# A nanobody against a plasmid stabilization protein

The target was a plasmid stabilization system protein from Candidatus Gottesmanbacteria, or possibly one domain of it, and the binder was a 125-residue nanobody.

Target sequence: MFRIVLRNNAKKFLQKLSRDQYLRFSTALHKLSVDPTGGDVKKLRGDLPGAYRLRVGKWRVLFIRKDDERCIDIITIEKRGDIY

Starting nanobody: EVQLLESGGGLVQPGGSLRLSCAASGRTSSINTMGWFRQAPGKGREFVATIDLSNDFTYYGDSVKGRFTISRDNSKNTAYLQMNSLRAEDTAVYYCAATPAGIPFRIGEPYFAYWGQGTQVTVSS

Predicted complex (target, then binder):
Amino acid sequence: MFRIVLRNNAKKFLQKLSRDQYLRFSTALHKLSVDPTGGDVKKLRGDLPGAYRLRVGKWRVLFIRKDDERCIDIITIEKRGDIY
Amino acid sequence: EVQLLESGGGLVQPGGSLRLSCAASGRTSSINTMGWFRQAPGKGREFVATIDLSNDFTYYGDSVKGRFTISRDNSKNTAYLQMNSLRAEDTAVYYCAATPAGIPFRIGEPYFAYWGQGTQVTVSS
């Protein structure tokens, strides 16, 4: 299993969730720790190597996968940028 | 096998504070999350707080946010619940509980395989 590390913004986001939304995210993060490639996961284009996003409803979980450490580093959780 | 032992319950006035402790023994490497539930007379068991032992993430029930703080001492396999600004509706038997290894972030009662016997907290003037 991959160890999950939560950066400050991700931690604050999760702590503010209602029970229903927390259950949704906790299920998604558990699945990610078991298989970081199996969910609604996509590699991000851009500057940050090893960066991925996991989609959870209208939100996306941005993370770095560190295979040599068997670690998933959750950077932040943000709304999908489709509101325009 | 894991055993959980609660302590620190008692009688306290409204506005007061108590600190509960839960000591884990046995195969403590086989637990992922420690937490607290409570049961008031005539009610079902209510989620109070959890701490994930792998990353120290904490989560609180809505009725206790801002008043209760969960923490732990990994060297002693002990979780703590600091309860401040206590109210009459906090009166309940408080149960320590733990999930098996490999079950992170869960707060649902069925995920908790290990349970203490409970400690009574009474908030009364």

The starting design sat against a helical surface and the adjoining strand. From CDR2, Phe57 packed among target Leu6, Lys11, Leu14, Gln15 and Tyr22, with Thr58 and Tyr59 making hydrogen bonds nearby. From CDR3, Phe105, Arg106 and Ile107 lay along the target helix bearing Tyr22 and His30. Numbering is sequential along each chain and follows no antibody scheme.

All structures and binding outcomes here were computational estimates, and none was measured. Each variant was made from the incumbent, the best design up to that point, and compared with it.

## T58P + T99G + P104L

Thr58 in CDR2 hydrogen-bonded to target Gln15. In CDR3, Thr99 had no steady contact, and Pro104 grazed target His30 and Ser33. Together the substitutions were predicted to impair binding, and no reliable pose emerged. Moving prolines and adding a glycine may have disturbed the loop backbones.

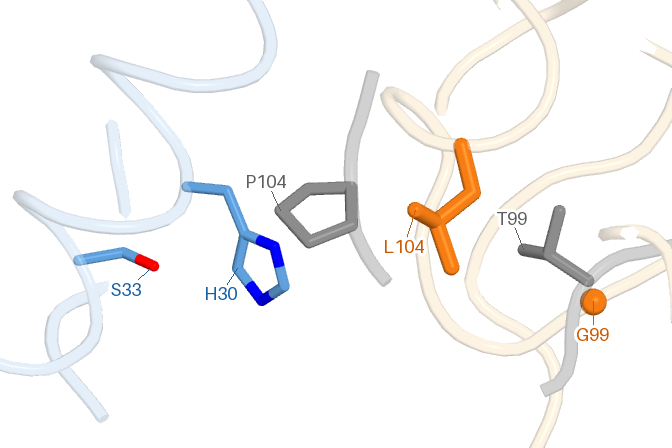
P104L and T99G overlaid on the earlier pose near target His30 and Ser33, with old side chains gray, new ones orange and target residues blue. These views use one predicted model apiece and draw its polar contacts as dashes; the discussion ignores those that don't recur across predictions.

## R106L

Arg106 hydrogen-bonded to target Thr27 and His30 and rested against Thr27. Leucine left predicted binding about the same, and the starting design stayed. The new side chain only brushed target Ser26, so the arginine's hydrogen bonds apparently added little, as often happens when water competes for polar groups.

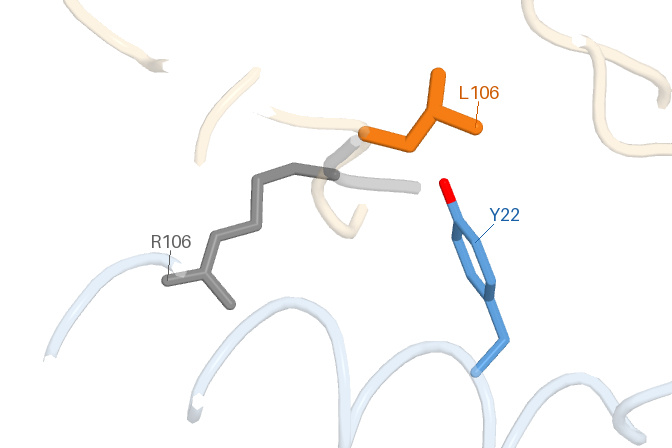
R106L with the old binder overlaid on the new pose, showing target Tyr22.

## Y59W + I103V + F105T

Tyr59 bonded to the backbone of target Leu17 and leaned on Tyr22, while Ile103 skimmed His30. Phe105 packed against target Ile4, Leu6 and Leu29, with a backbone hydrogen bond to Tyr22. This variant was predicted to impair binding and could not be placed confidently. Losing the tyrosine hydroxyl or the phenylalanine ring could each have contributed.

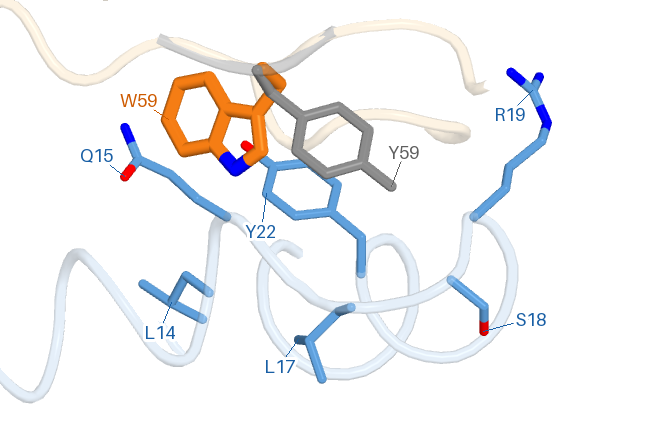
Y59W overlaid on the earlier pose beside target Leu17, Ser18, Arg19 and Tyr22.

## G108V

Gly108 in CDR3 made no steady contact with the target. Valine there was predicted to impair binding, and the pose became uncertain. The contacts offered no explanation, though a side chain that branches next to the backbone may have suited this loop poorly.

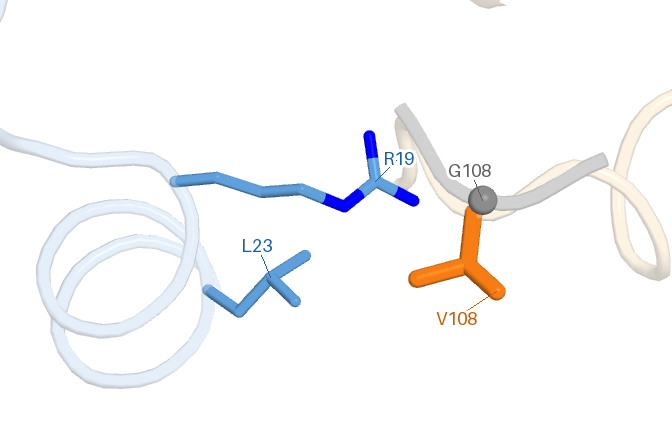
G108V overlaid on the earlier pose near target Arg19 and Leu23.

## Y59W

This time only Tyr59 changed, the residue that bonded to the target's Leu17 backbone and packed against Tyr22. Tryptophan alone was predicted to impair binding, again without a dependable pose. Aromatic character was evidently insufficient: the indole is bulkier and has no hydroxyl to offer the target loop.

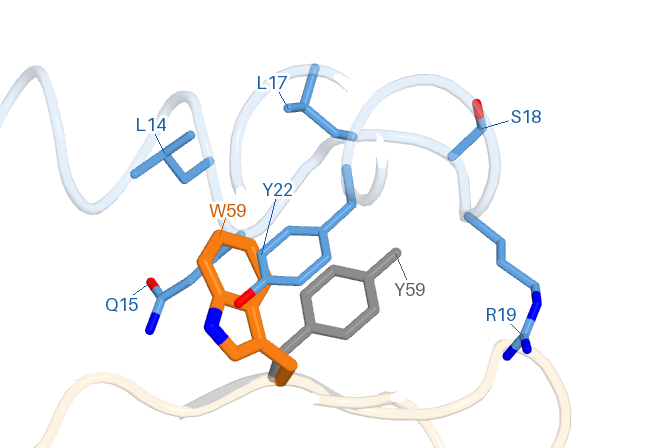
Y59W alone, overlaid on the earlier pose near target Gln15, Leu17 and Tyr22.

## I103E + P104V + I107V

Ile103 and Pro104 lay lightly against target His30, with Pro104 also near Ser33. Ile107 packed against target Arg19, Tyr22 and Leu23. The prediction was impaired binding, with no well-defined pose. Either the added charge or the shorter side chain at 107 might have mattered, but the effects could not be separated.

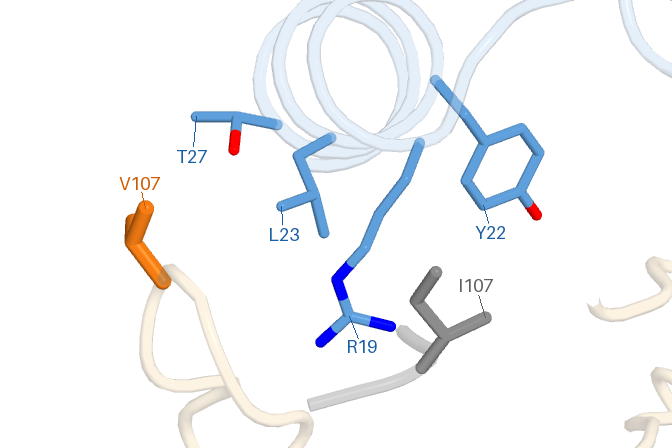
I107V overlaid on the earlier pose among target Arg19, Tyr22, Leu23 and Thr27.

## P104V + R106L + G108L

Pro104 grazed target His30 and Ser33, Arg106 bonded to Thr27 and His30, and Gly108 had no steady partner. The combination was predicted to improve binding greatly and became the incumbent.

Val104 now packed against target His30, Leu106 against Ser26 and His30, and Leu108 against Leu23. The likely gain was broader nonpolar coverage of the helix. Leucine branches farther from the backbone than valine, which might explain why it fitted at 108. R106L alone had been neutral, but no single substitution could be credited.

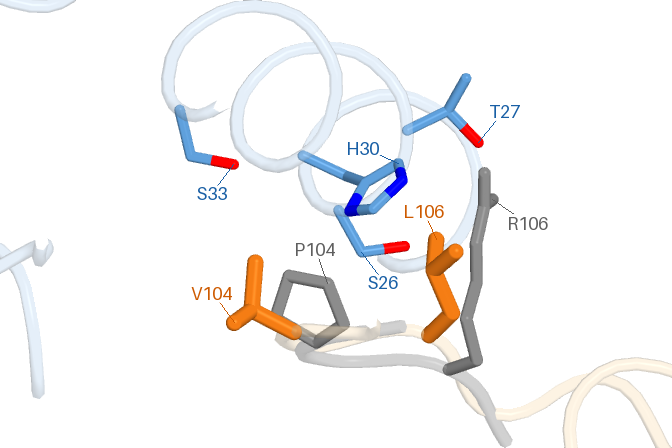
R106L and P104V beside target Ser26, Thr27, His30 and Ser33.

## N32G

Asn32 in CDR1 had no steady target contact. Its replacement made little difference to predicted binding and was not carried forward. Glycine also stayed clear of the target. A hydrogen bond that the incumbent's Asn55 made to the backbone of target Ile4 disappeared, at no evident cost.

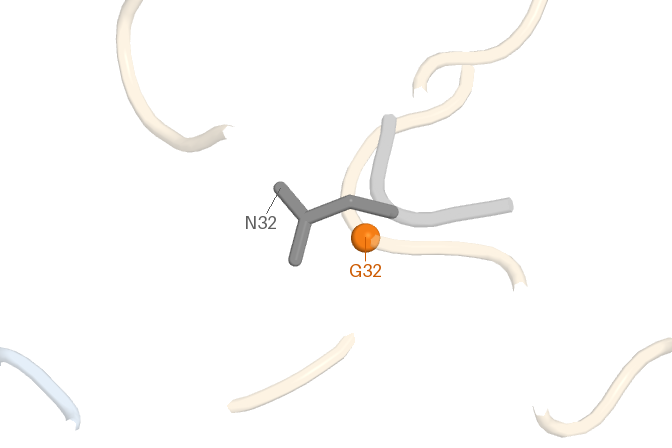
N32G, with no target residue close enough to be drawn.

## F105Q + I107A + L108Y

Phe105 sat among target Ile4, Leu6, Ser26 and Leu29. Ile107 touched target Tyr22 and Leu23, and Leu108 also met Leu23. Replacing all three was predicted to impair binding severely, and no trustworthy pose remained. A polar amide and a small methyl group were probably poor cover for this hydrophobic surface.

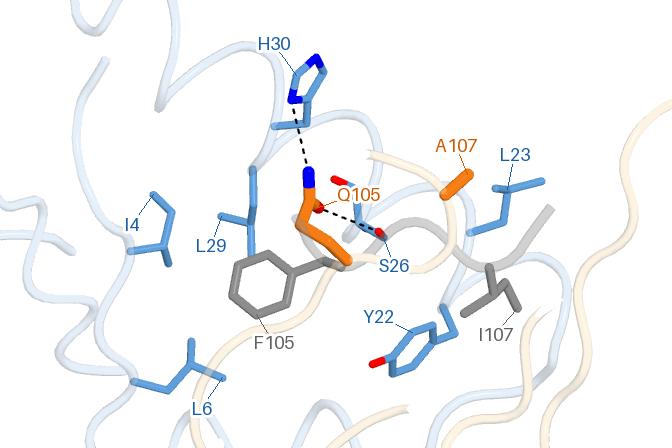
F105Q and I107A with target Ile4, Leu6, Tyr22, Leu23 and Leu29.

## S54E

Ser54 in CDR2 made no steady contact with the target. Glutamate was predicted to improve binding, and this variant became the incumbent.

Glu54 packed against target Arg3 and formed a salt bridge with it. Neighboring Asn55 gained packing against target Val5 and Leu6, along with a hydrogen bond to the Leu6 backbone. The longer, negatively charged side chain seemed both to complement the arginine and to settle CDR2 along the strand.

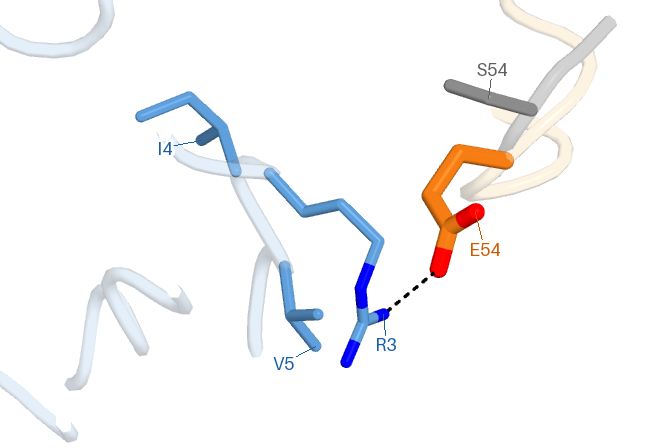
S54E beside target Arg3, Ile4 and Val5.

## I107V

Ile107 packed against target Tyr22 and Leu23. Shortening it by one carbon was predicted to impair binding sharply. Val107 kept Tyr22 but lost Leu23, while hydrogen bonds from Thr58 to target Gln15 and from Tyr59 to the target's Ser18 backbone also dropped away. A small gap under CDR3 may have shifted the seating of CDR2.

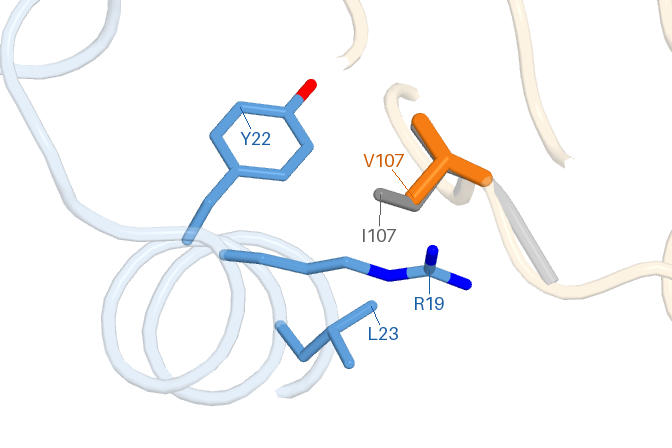
I107V next to target Arg19, Tyr22 and Leu23.

## I107L

Here Ile107, in contact with target Tyr22 and Leu23, was exchanged for its isomer. A large impairment of binding was predicted. Leu107 retained both partners, and Val104 even gained contact with target Ile4, so the contacts did not account for the result. The position may depend on isoleucine's combination of length and branching.

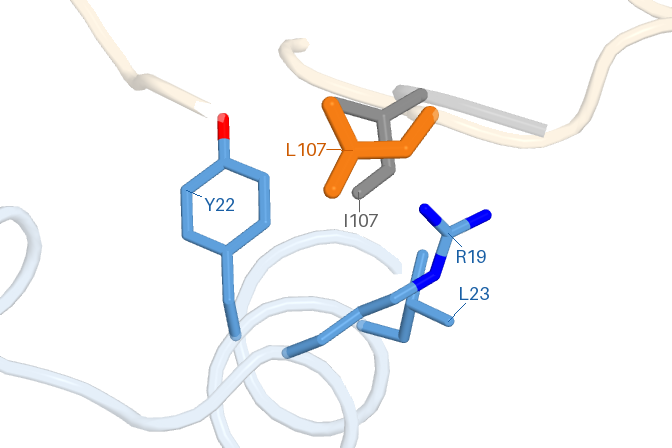
I107L next to target Arg19, Tyr22 and Leu23.

## T58E

Thr58 hydrogen-bonded to target Gln15 through both backbone and side chain. With glutamate, predicted binding was essentially unchanged, and the incumbent stood. Only the backbone bond remained, suggesting that the threonine hydroxyl was dispensable. Proline, tried earlier in combination, would have altered the backbone itself.

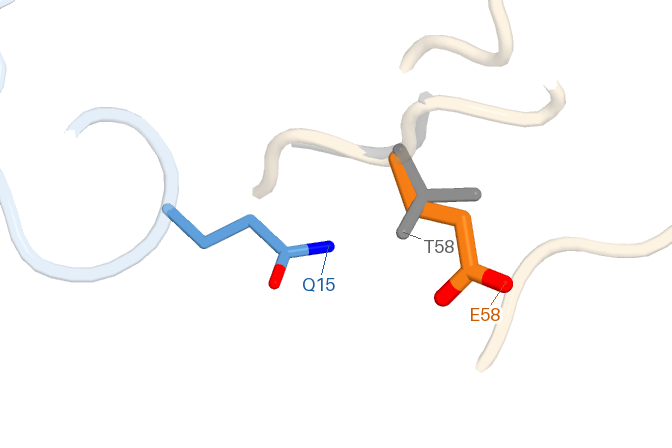
T58E beside target Gln15.

## Y59Q + G102A + I103L

In the incumbent, Tyr59 bonded to the backbone of target Leu17, Ser18 and Arg19 and packed against Tyr22. Gly102 made a backbone hydrogen bond to target His30, which Ile103 brushed. These substitutions were predicted to impair binding heavily and gave no confident placement. Glutamine lacks tyrosine's reach and ring, although the CDR3 changes may have shared responsibility.

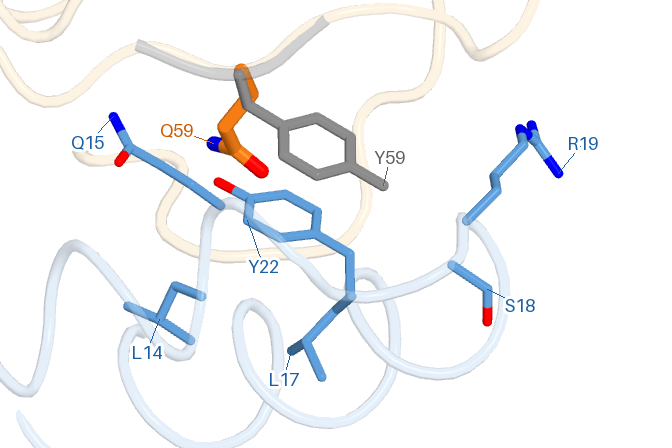
Y59Q overlaid on the earlier pose near target Leu17, Ser18, Arg19 and Tyr22.

## F57S + Y59I + F105S

Phe57 nestled among target Leu6, Lys11, Leu14, Gln15 and Tyr22. Tyr59 held the target loop around Ser18, and Phe105 covered target Ile4, Leu6, Ser26 and Leu29. Removing all three rings was predicted to impair binding drastically, leaving the pose unresolved. The loss of so much buried surface was the probable cause, with each ring's share unknown.

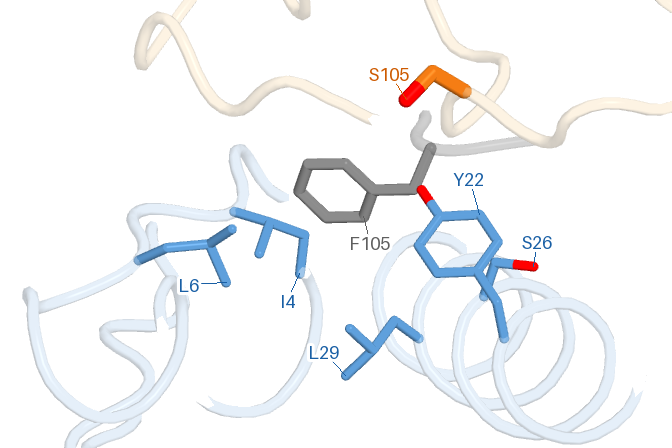
F105S overlaid on the earlier pose among target Ile4, Leu6, Tyr22, Ser26 and Leu29.

## G102E + L106K + L108Y

Gly102 bonded through its backbone to target His30, Leu106 packed against Ser26 and His30, and Leu108 against Leu23. The set was predicted to impair binding.

Glu102 touched target Met1 instead, Lys106 bonded to Thr27 and packed against His30, and Tyr108 kept Leu23. Ile107 gained target Arg19, but Tyr59 lost its bond to the Ser18 backbone. The new contacts perhaps failed to offset the lost backbone bonds.

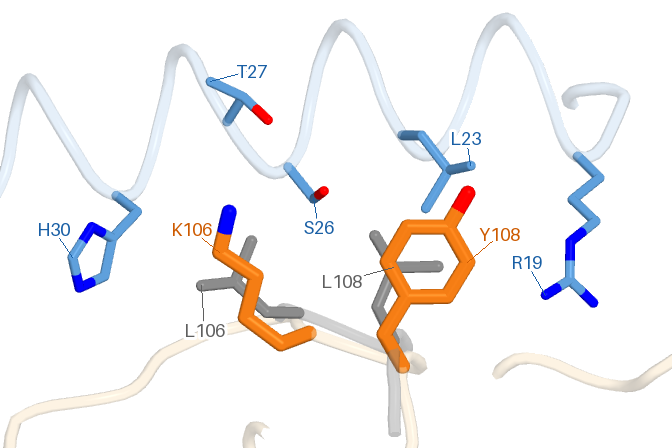
L106K and L108Y along target Arg19, Leu23, Ser26, Thr27 and His30.

## N55F + I103M + F105L

Asn55 hydrogen-bonded to the backbone of target Ile4 and Leu6, packed against Val5 and Leu6, and made a backbone bond to Lys11. Ile103 skimmed target His30, and Phe105 contacted Ile4, Leu6, Ser26 and Leu29. The variant was predicted to impair binding markedly.

Phe55 contacted only target Lys11, and Met103 still just grazed His30. Leu105 lost target Ile4 and Ser26, and Leu106 also lost Ser26. A weaker hold on the strand and a less filled hydrophobic patch were both plausible causes.

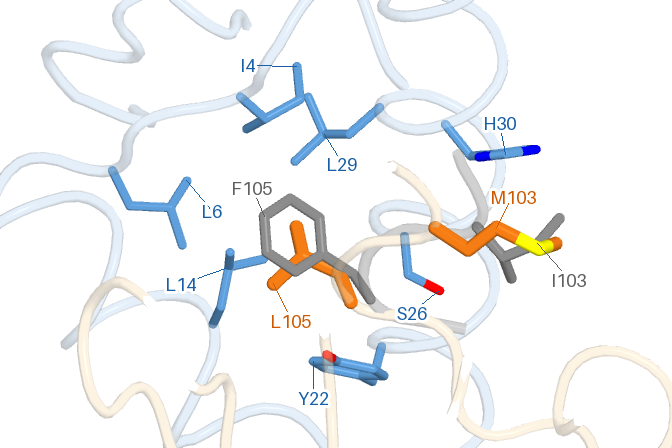
F105L and I103M with target Ile4, Leu6, Ser26, Leu29 and His30.

## E54K + F105M + I107T

Glu54 formed the salt bridge with target Arg3, Phe105 occupied the patch around Leu6 and Leu29, and Ile107 met Tyr22 and Leu23. Strongly impaired binding was predicted, with no credible pose. Lysine would face a like charge, methionine lacks a flat ring, and threonine is shorter and more polar than isoleucine, so any of them could have contributed.

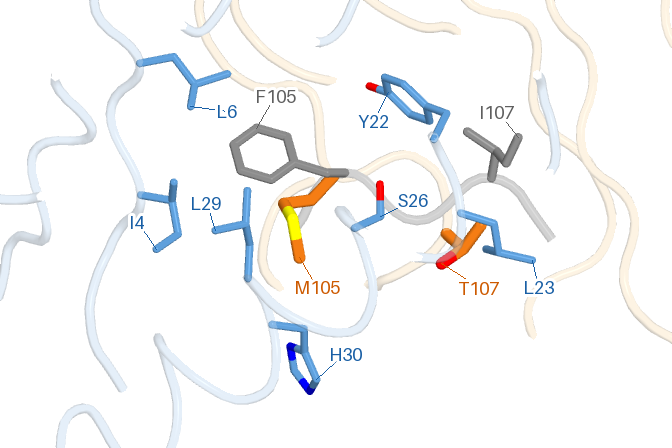
F105M and I107T with target Ile4, Leu6, Tyr22, Leu23 and Leu29.

## L106A

Leu106 packed against target Ser26 and His30. Alanine was predicted neither to improve nor to impair binding appreciably, and the incumbent was retained. Ala106 had no steady contact, which suggested that leucine's packing had contributed little to the earlier gain in CDR3.

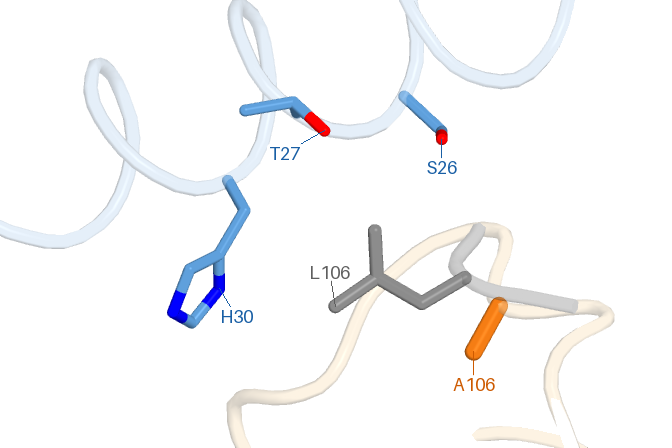
L106A near target Ser26, Thr27 and His30.

## The final design

The best design carried S54E + P104V + R106L + G108L. It was predicted to bind far better than the starting nanobody, with moderate confidence in the modelled interface.

Final sequence: EVQLLESGGGLVQPGGSLRLSCAASGRTSSINTMGWFRQAPGKGREFVATIDLENDFTYYGDSVKGRFTISRDNSKNTAYLQMNSLRAEDTAVYYCAATPAGIVFLILEPYFAYWGQGTQVTVSS

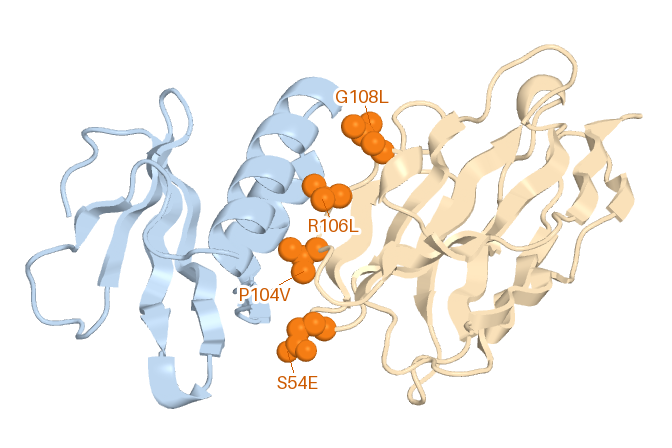
The final complex, with the target pale blue, the binder pale orange and the side chains that differ from the start shown as orange spheres.

## What this target wants from a binder

The predictions favored a hydrophobic center with well-placed polar groups at its edges. Phe57 and Phe105 covered the nonpolar surface around target Leu6, Leu14, Tyr22 and Leu29. Every variant replacing either ring fared worse, though always alongside other substitutions. The evidence was more direct for isoleucine at 107, against target Tyr22 and Leu23, where even valine and leucine were strongly disfavored. Position 59 favored tyrosine, whose ring met target Tyr22 while its hydroxyl could reach the loop backbone.

At the edges, the predictions favored glutamate at 54 opposite target Arg3, with Asn55 bonding along the strand. They also favored Val104 against target His30 and Leu108 against Leu23, as part of a set with Leu106. Position 106 itself was permissive, as were 32 and 58 for the single substitutions tried.

The changes to avoid, on these predictions, were reshaping Ile107, putting tryptophan at 59 or valine at 108, and stripping out the central aromatic rings. Positive charge opposite target Arg3 and replacement of Asn55 or Gly102 also looked unpromising, though these were tested only in combination.